Mutating a minibinder against a RiboL-PSP-HEPN domain protein

The target was a RiboL-PSP-HEPN domain-containing protein from Pseudomonadota.

Target sequence: MARSMGVLLENFDQHIDSTTLDEFRDHLDTSLRRREKALEKEYKSLSEDDFEDPRDIDGYRMHIEDQAFYAGEVRKLGHELCIVALYRQIEIHTKRVAKRNFPDLNERQLFNIASMKSALPFDLETLPHFAAFDELRLFNNAIKHEGRVSDDLAKKFPTLSIGAELVDLDKVYDRLLPLVQQYTKAFVSNSYKNSAKYKP

Starting minibinder: SKKEAELKALAEFYKQLLEFLMAMSRETTDVNEARDYLADAEGVRRKVANSKIDDGTKQALYDLVEEAKAVINAAIAKNS

All structures and binding effects here were computed, and experiments might show something different.

The short version for Y14D was likely worse binding than the starting design. Y14, on the binder's first helix, had rested against target F12, whereas aspartate found no lasting partner. Binder F13 also lost target F12 and H15, and binder K47 lost its hydrogen bond to the H15 backbone, although binder N50 gained one to target D17. A small, charged side chain probably suited this aromatic patch poorly.

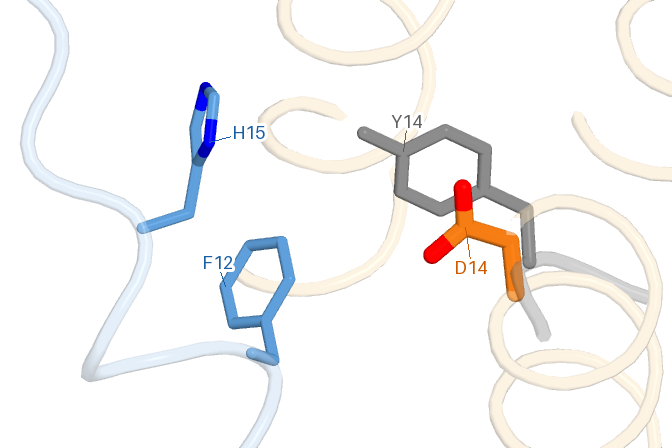
Y14D beside target F12 and H15, with the old side chain in gray, the new one in orange and target residues in blue. Only one of the repeated predictions is pictured each time, with dashes for its possible hydrogen bonds; the text counts only contacts that most of the models share.

After Y14F, the binder showed a predicted loss in affinity relative to the running best, still the starting design. Without its hydroxyl, the ring only grazed target F12. Binder F13 slipped away from target H15, and binder K47 lost its salt bridge to target D17. The hydroxyl had made no hydrogen bond to the target, so its contribution may have been indirect.

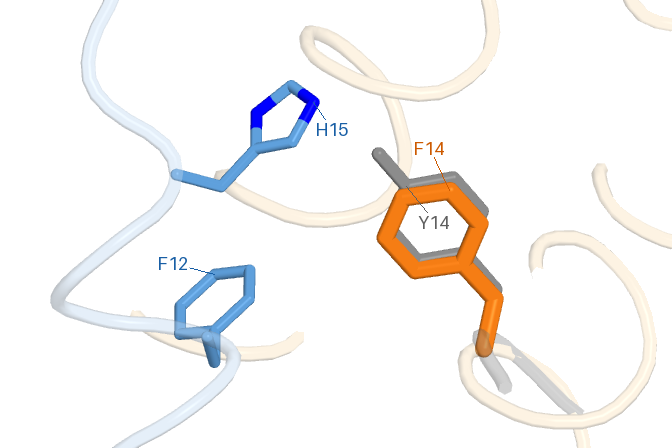
Y14F near target F12 and H15.

Once A39L+K47R was made, the modelled interaction was strengthened, and this variant became the running best. On the second helix, leucine lay against target R96, which alanine had scarcely reached. Arginine gave up the lysine's salt bridge to target D17, but stayed against target F12 and H15 and hydrogen-bonded to both backbones, where lysine had bonded only to that of H15. Its guanidinium group can donate hydrogen bonds in several directions. On the first helix, Q16 picked up target L8 and F20 reached target R3, while F13 and Y14 loosened from target H15 and F12, respectively. Neither mutation was tried alone, so the credit could not be divided.

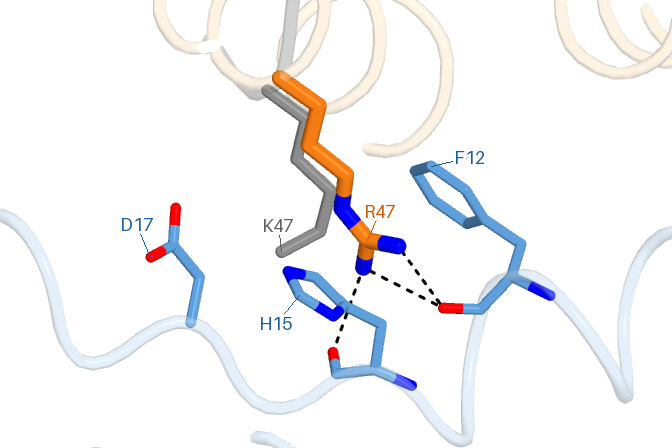
K47R with target F12, H15 and D17.

For N50R, the predicted effect on binding was essentially null, and the running best stayed as it was. Asparagine, on the second helix, had only brushed target D17 and T19. The longer arginine formed a salt bridge with D17, leaned on T19 and hydrogen-bonded to target T20. These added contacts did not explain the unchanged outcome.

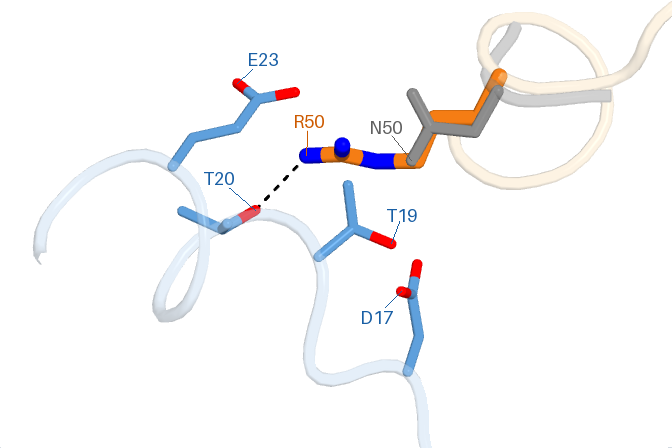
N50R alongside target D17, T19, T20 and E23.

In short, F20Q+D40W meant likely worse binding than the running best. Glutamine on the first helix kept target M5 and L8 but lost R3. On the second helix, D40 had sat near the like charge of target D13 while forming salt bridges with target R96 and R100. Tryptophan traded those bridges for contact with target L9, F12, D13 and R100. Binder D36 took over the bridge to target K197 from binder E33 and lost its backbone hydrogen bond with R96, and binder Q16 left L8. The extra bulk may not have repaid the lost charge pairing, though either mutation could have been responsible.

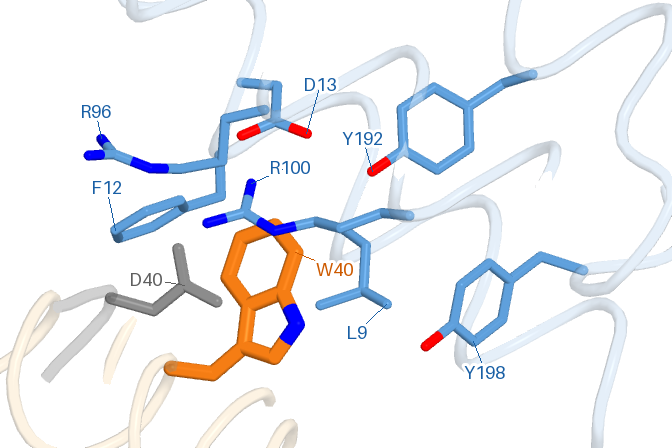
D40W among target L9, F12, D13, R96 and R100.

With F20E+L21W, the binder was expected to lose affinity relative to the running best. Glutamate retained only target M5, giving up R3 and L8. Next to it, tryptophan spread across target M5, L9 and F12, where leucine had merely skimmed M5. However, binder D36 lost its salt bridges to target R96 and R100, and binder Y37 came off M5. The large ring may have displaced the second helix, or the acid may have been a poor match for the hydrophobic surface.

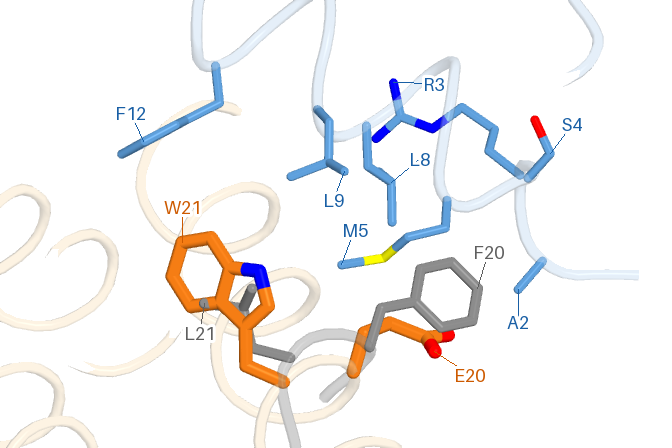
F20E+L21W facing target R3, M5, L8, L9 and F12.

Once D36N+R47A was introduced, the predicted interaction was severely undermined compared with the running best. The binder could no longer be placed reliably on the target, so the new contacts were unknown. Asparagine removed the charge that binder D36 had paired with target R96 and R100, and alanine removed the group that had bonded to the backbones of target F12 and H15. Losing attachments at two well-separated points on the second helix plausibly accounted for the size of the drop.

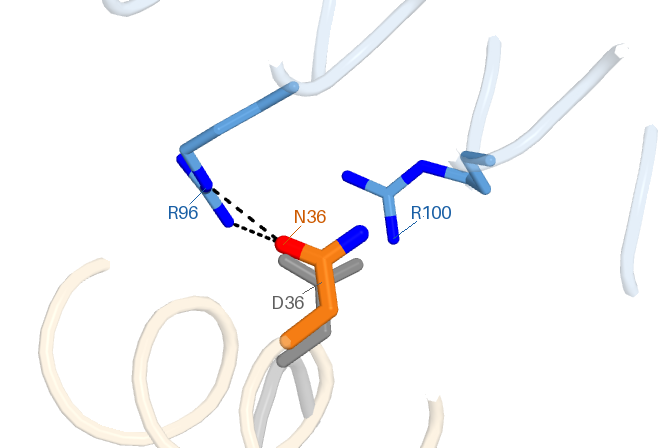
D36N with target R96 and R100.

The computed effect of Y14F+R47S on binding was unfavorable against the running best. This time phenylalanine sat more firmly on target F12 than tyrosine had. Serine, however, hardly reached F12 and kept neither the arginine's backbone hydrogen bonds nor its contact with target H15. Binder Y37 lost its hydrogen bond to target Y198, while binder N50 gained contacts with target D17 and T19. The short serine was a plausible cause, but Y14F had also been unfavorable alone.

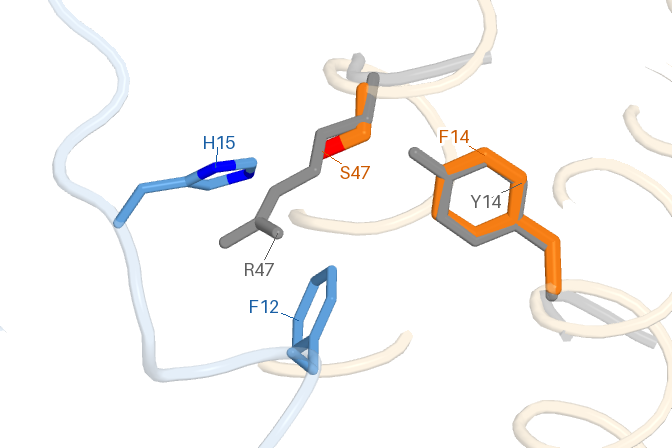
Y14F+R47S around target F12 and H15.

The verdict on F20M+E33Y was likely worse binding than the running best. Methionine held target M5 and L8 but not R3. Early in the second helix, E33 had formed a salt bridge with target K197, whereas tyrosine made only glancing contact with K197 and target P103. The hydrogen bond between binder Y37 and target Y198 also disappeared. Exchanging a charge pair for a loosely seated ring may have been the cost, although E33Y was never tested separately.

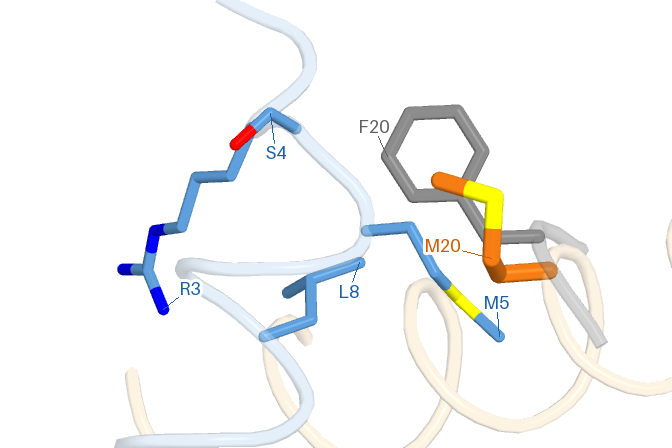
F20M next to target R3, S4, M5 and L8.

After D36M+N50R, the binder showed a predicted gain in affinity, and both mutations joined the running best. Methionine gave up the aspartate's salt bridges and backbone hydrogen bond and lay along target K99 and R100, whose long aliphatic stems can accommodate a flexible nonpolar neighbor. Binder R50 again paired with target D17 and rested on T19, both of which asparagine had only brushed, while binder F20 lost target R3. Because N50R alone had changed little in the same background, the gain pointed to D36M, either by itself or in cooperation with R50.

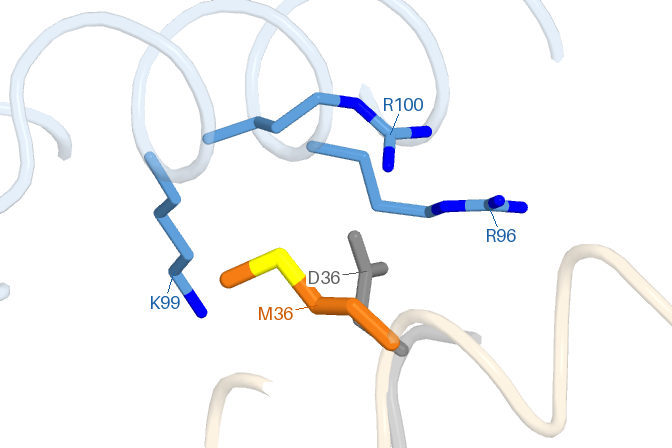
D36M beside target R96, K99 and R100.

Once F20K was made, the modelled interaction was strengthened, and the mutation was carried into the running best. Lysine lay against target M5 and L8 just as phenylalanine had. On the second helix, binder M36 gained contact with target R96, and binder D40 lost its salt bridge to that residue. The contacts offered no clear reason for the gain. Possibly the lysine's stem supplied enough hydrophobic contact while its charged tip remained in water.

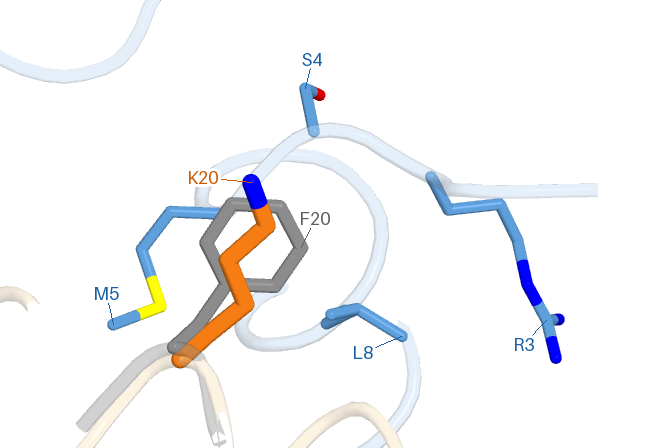
F20K with target R3, S4, M5 and L8.

For Q16I+R47V, the predicted effect was unfavorable relative to the new running best. Isoleucine on the first helix stayed against target L8 but could not replace the glutamine's hydrogen bond to target R3. Valine only grazed target F12 and lost the arginine's bonds to the backbones of target F12 and H15, although binder Y14 settled closer to F12. Both mutations removed hydrogen bonds, and either loss could have mattered.

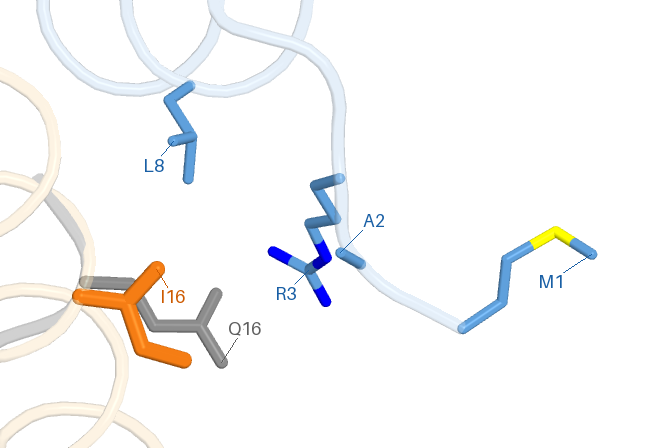
Q16I near target M1, A2, R3 and L8.

Put briefly, F13L+R50N gave likely worse binding than the running best. On the first helix, F13 had nestled among target L8, N11 and F12, while leucine left that patch and contacted target R3. Asparagine lost the arginine's contact with target T19 and its hydrogen bond to T20, and scarcely reached D17. Binder M36 regained target K99. Since position 50 had made little difference when changed alone, the missing aromatic ring seemed the likelier cause.

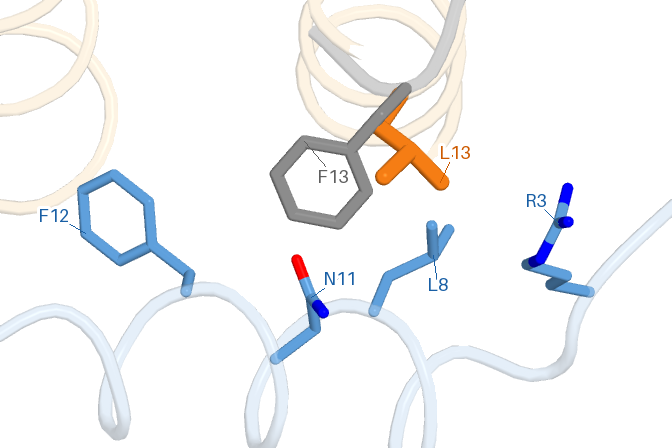
F13L among target R3, L8, N11 and F12.

After Y14R+L21V, the binder showed a large predicted loss in affinity relative to the running best. Tyrosine had been in light contact with target F12, and arginine found no stable partner. Valine skimmed target M5 much as leucine had. Binder R50 lost its hydrogen bond to target T20, and binder M36 gained target K99. Such modest changes did not explain so large a drop. These two first-helix residues may have helped to support the binder's own fold.

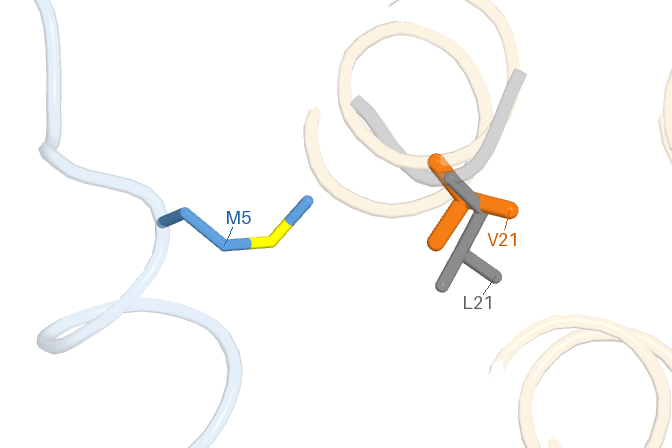
L21V opposite target M5.

With F13L+R47S in place, the computed interaction was greatly weakened compared with the running best. Leucine again left target L8, N11 and F12 for R3, and serine lost the hydrogen bonds to the backbones of target F12 and H15. Binder Y14 and L17 gained contact with target F12 and L9, respectively, and binder M36 shifted from target R96 to K99. The drop was larger than with F13L+R50N, which suggested that releasing both the ring and the backbone of F12 was especially costly.

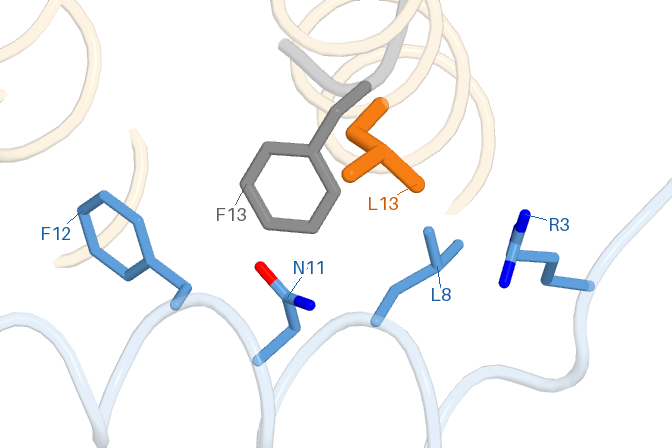
F13L as part of F13L+R47S, with target R3, L8, N11 and F12.

The best design overall carried F20K+D36M+A39L+K47R+N50R. It was predicted to bind far better than the starting design, and its interface was modelled with confidence.

Final sequence: SKKEAELKALAEFYKQLLEKLMAMSRETTDVNEARMYLLDAEGVRRRVARSKIDDGTKQALYDLVEEAKAVINAAIAKNS

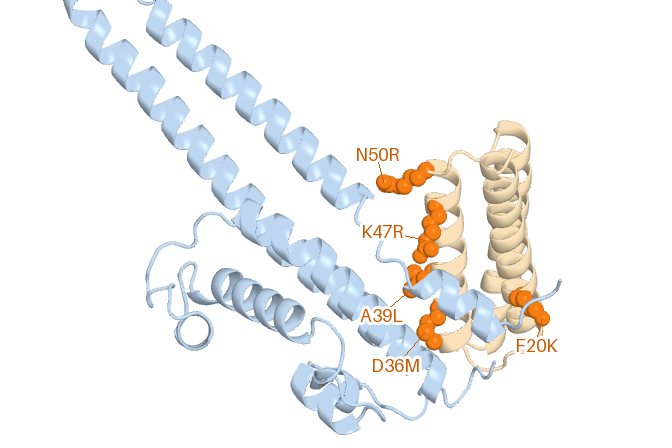
The whole final complex, with the target in pale blue, the binder in pale orange and side chains that differ from the start as orange spheres.

The predictions favored a binder that covered the target's hydrophobic M5, L8 and F12 and made hydrogen bonds around them. Binder F13, L17 and V44 met F12, while binder K20, M24 and Y37 covered M5. They favored an aromatic ring at binder position 13, tyrosine at 14, and arginine at 47 to reach the backbones of target F12 and H15, although positions 13 and 47 were changed only alongside others. At position 20, lysine was preferred to phenylalanine, while glutamine, glutamate and methionine appeared only in unfavorable pairs.

Against target R96 and R100, the favored design combined nonpolar M36 and L39 with acidic D40, so this basic patch did not call for an acid at every position. Binder Q16, E33 and Y37 kept polar links to target R3, K197 and Y198, respectively, while binder R50 added contacts without a predicted benefit of its own. The predictions argued against short side chains at 47, charge at 14 and, less certainly, large aromatics at 21, 33 or 40, even where these touched more of the target.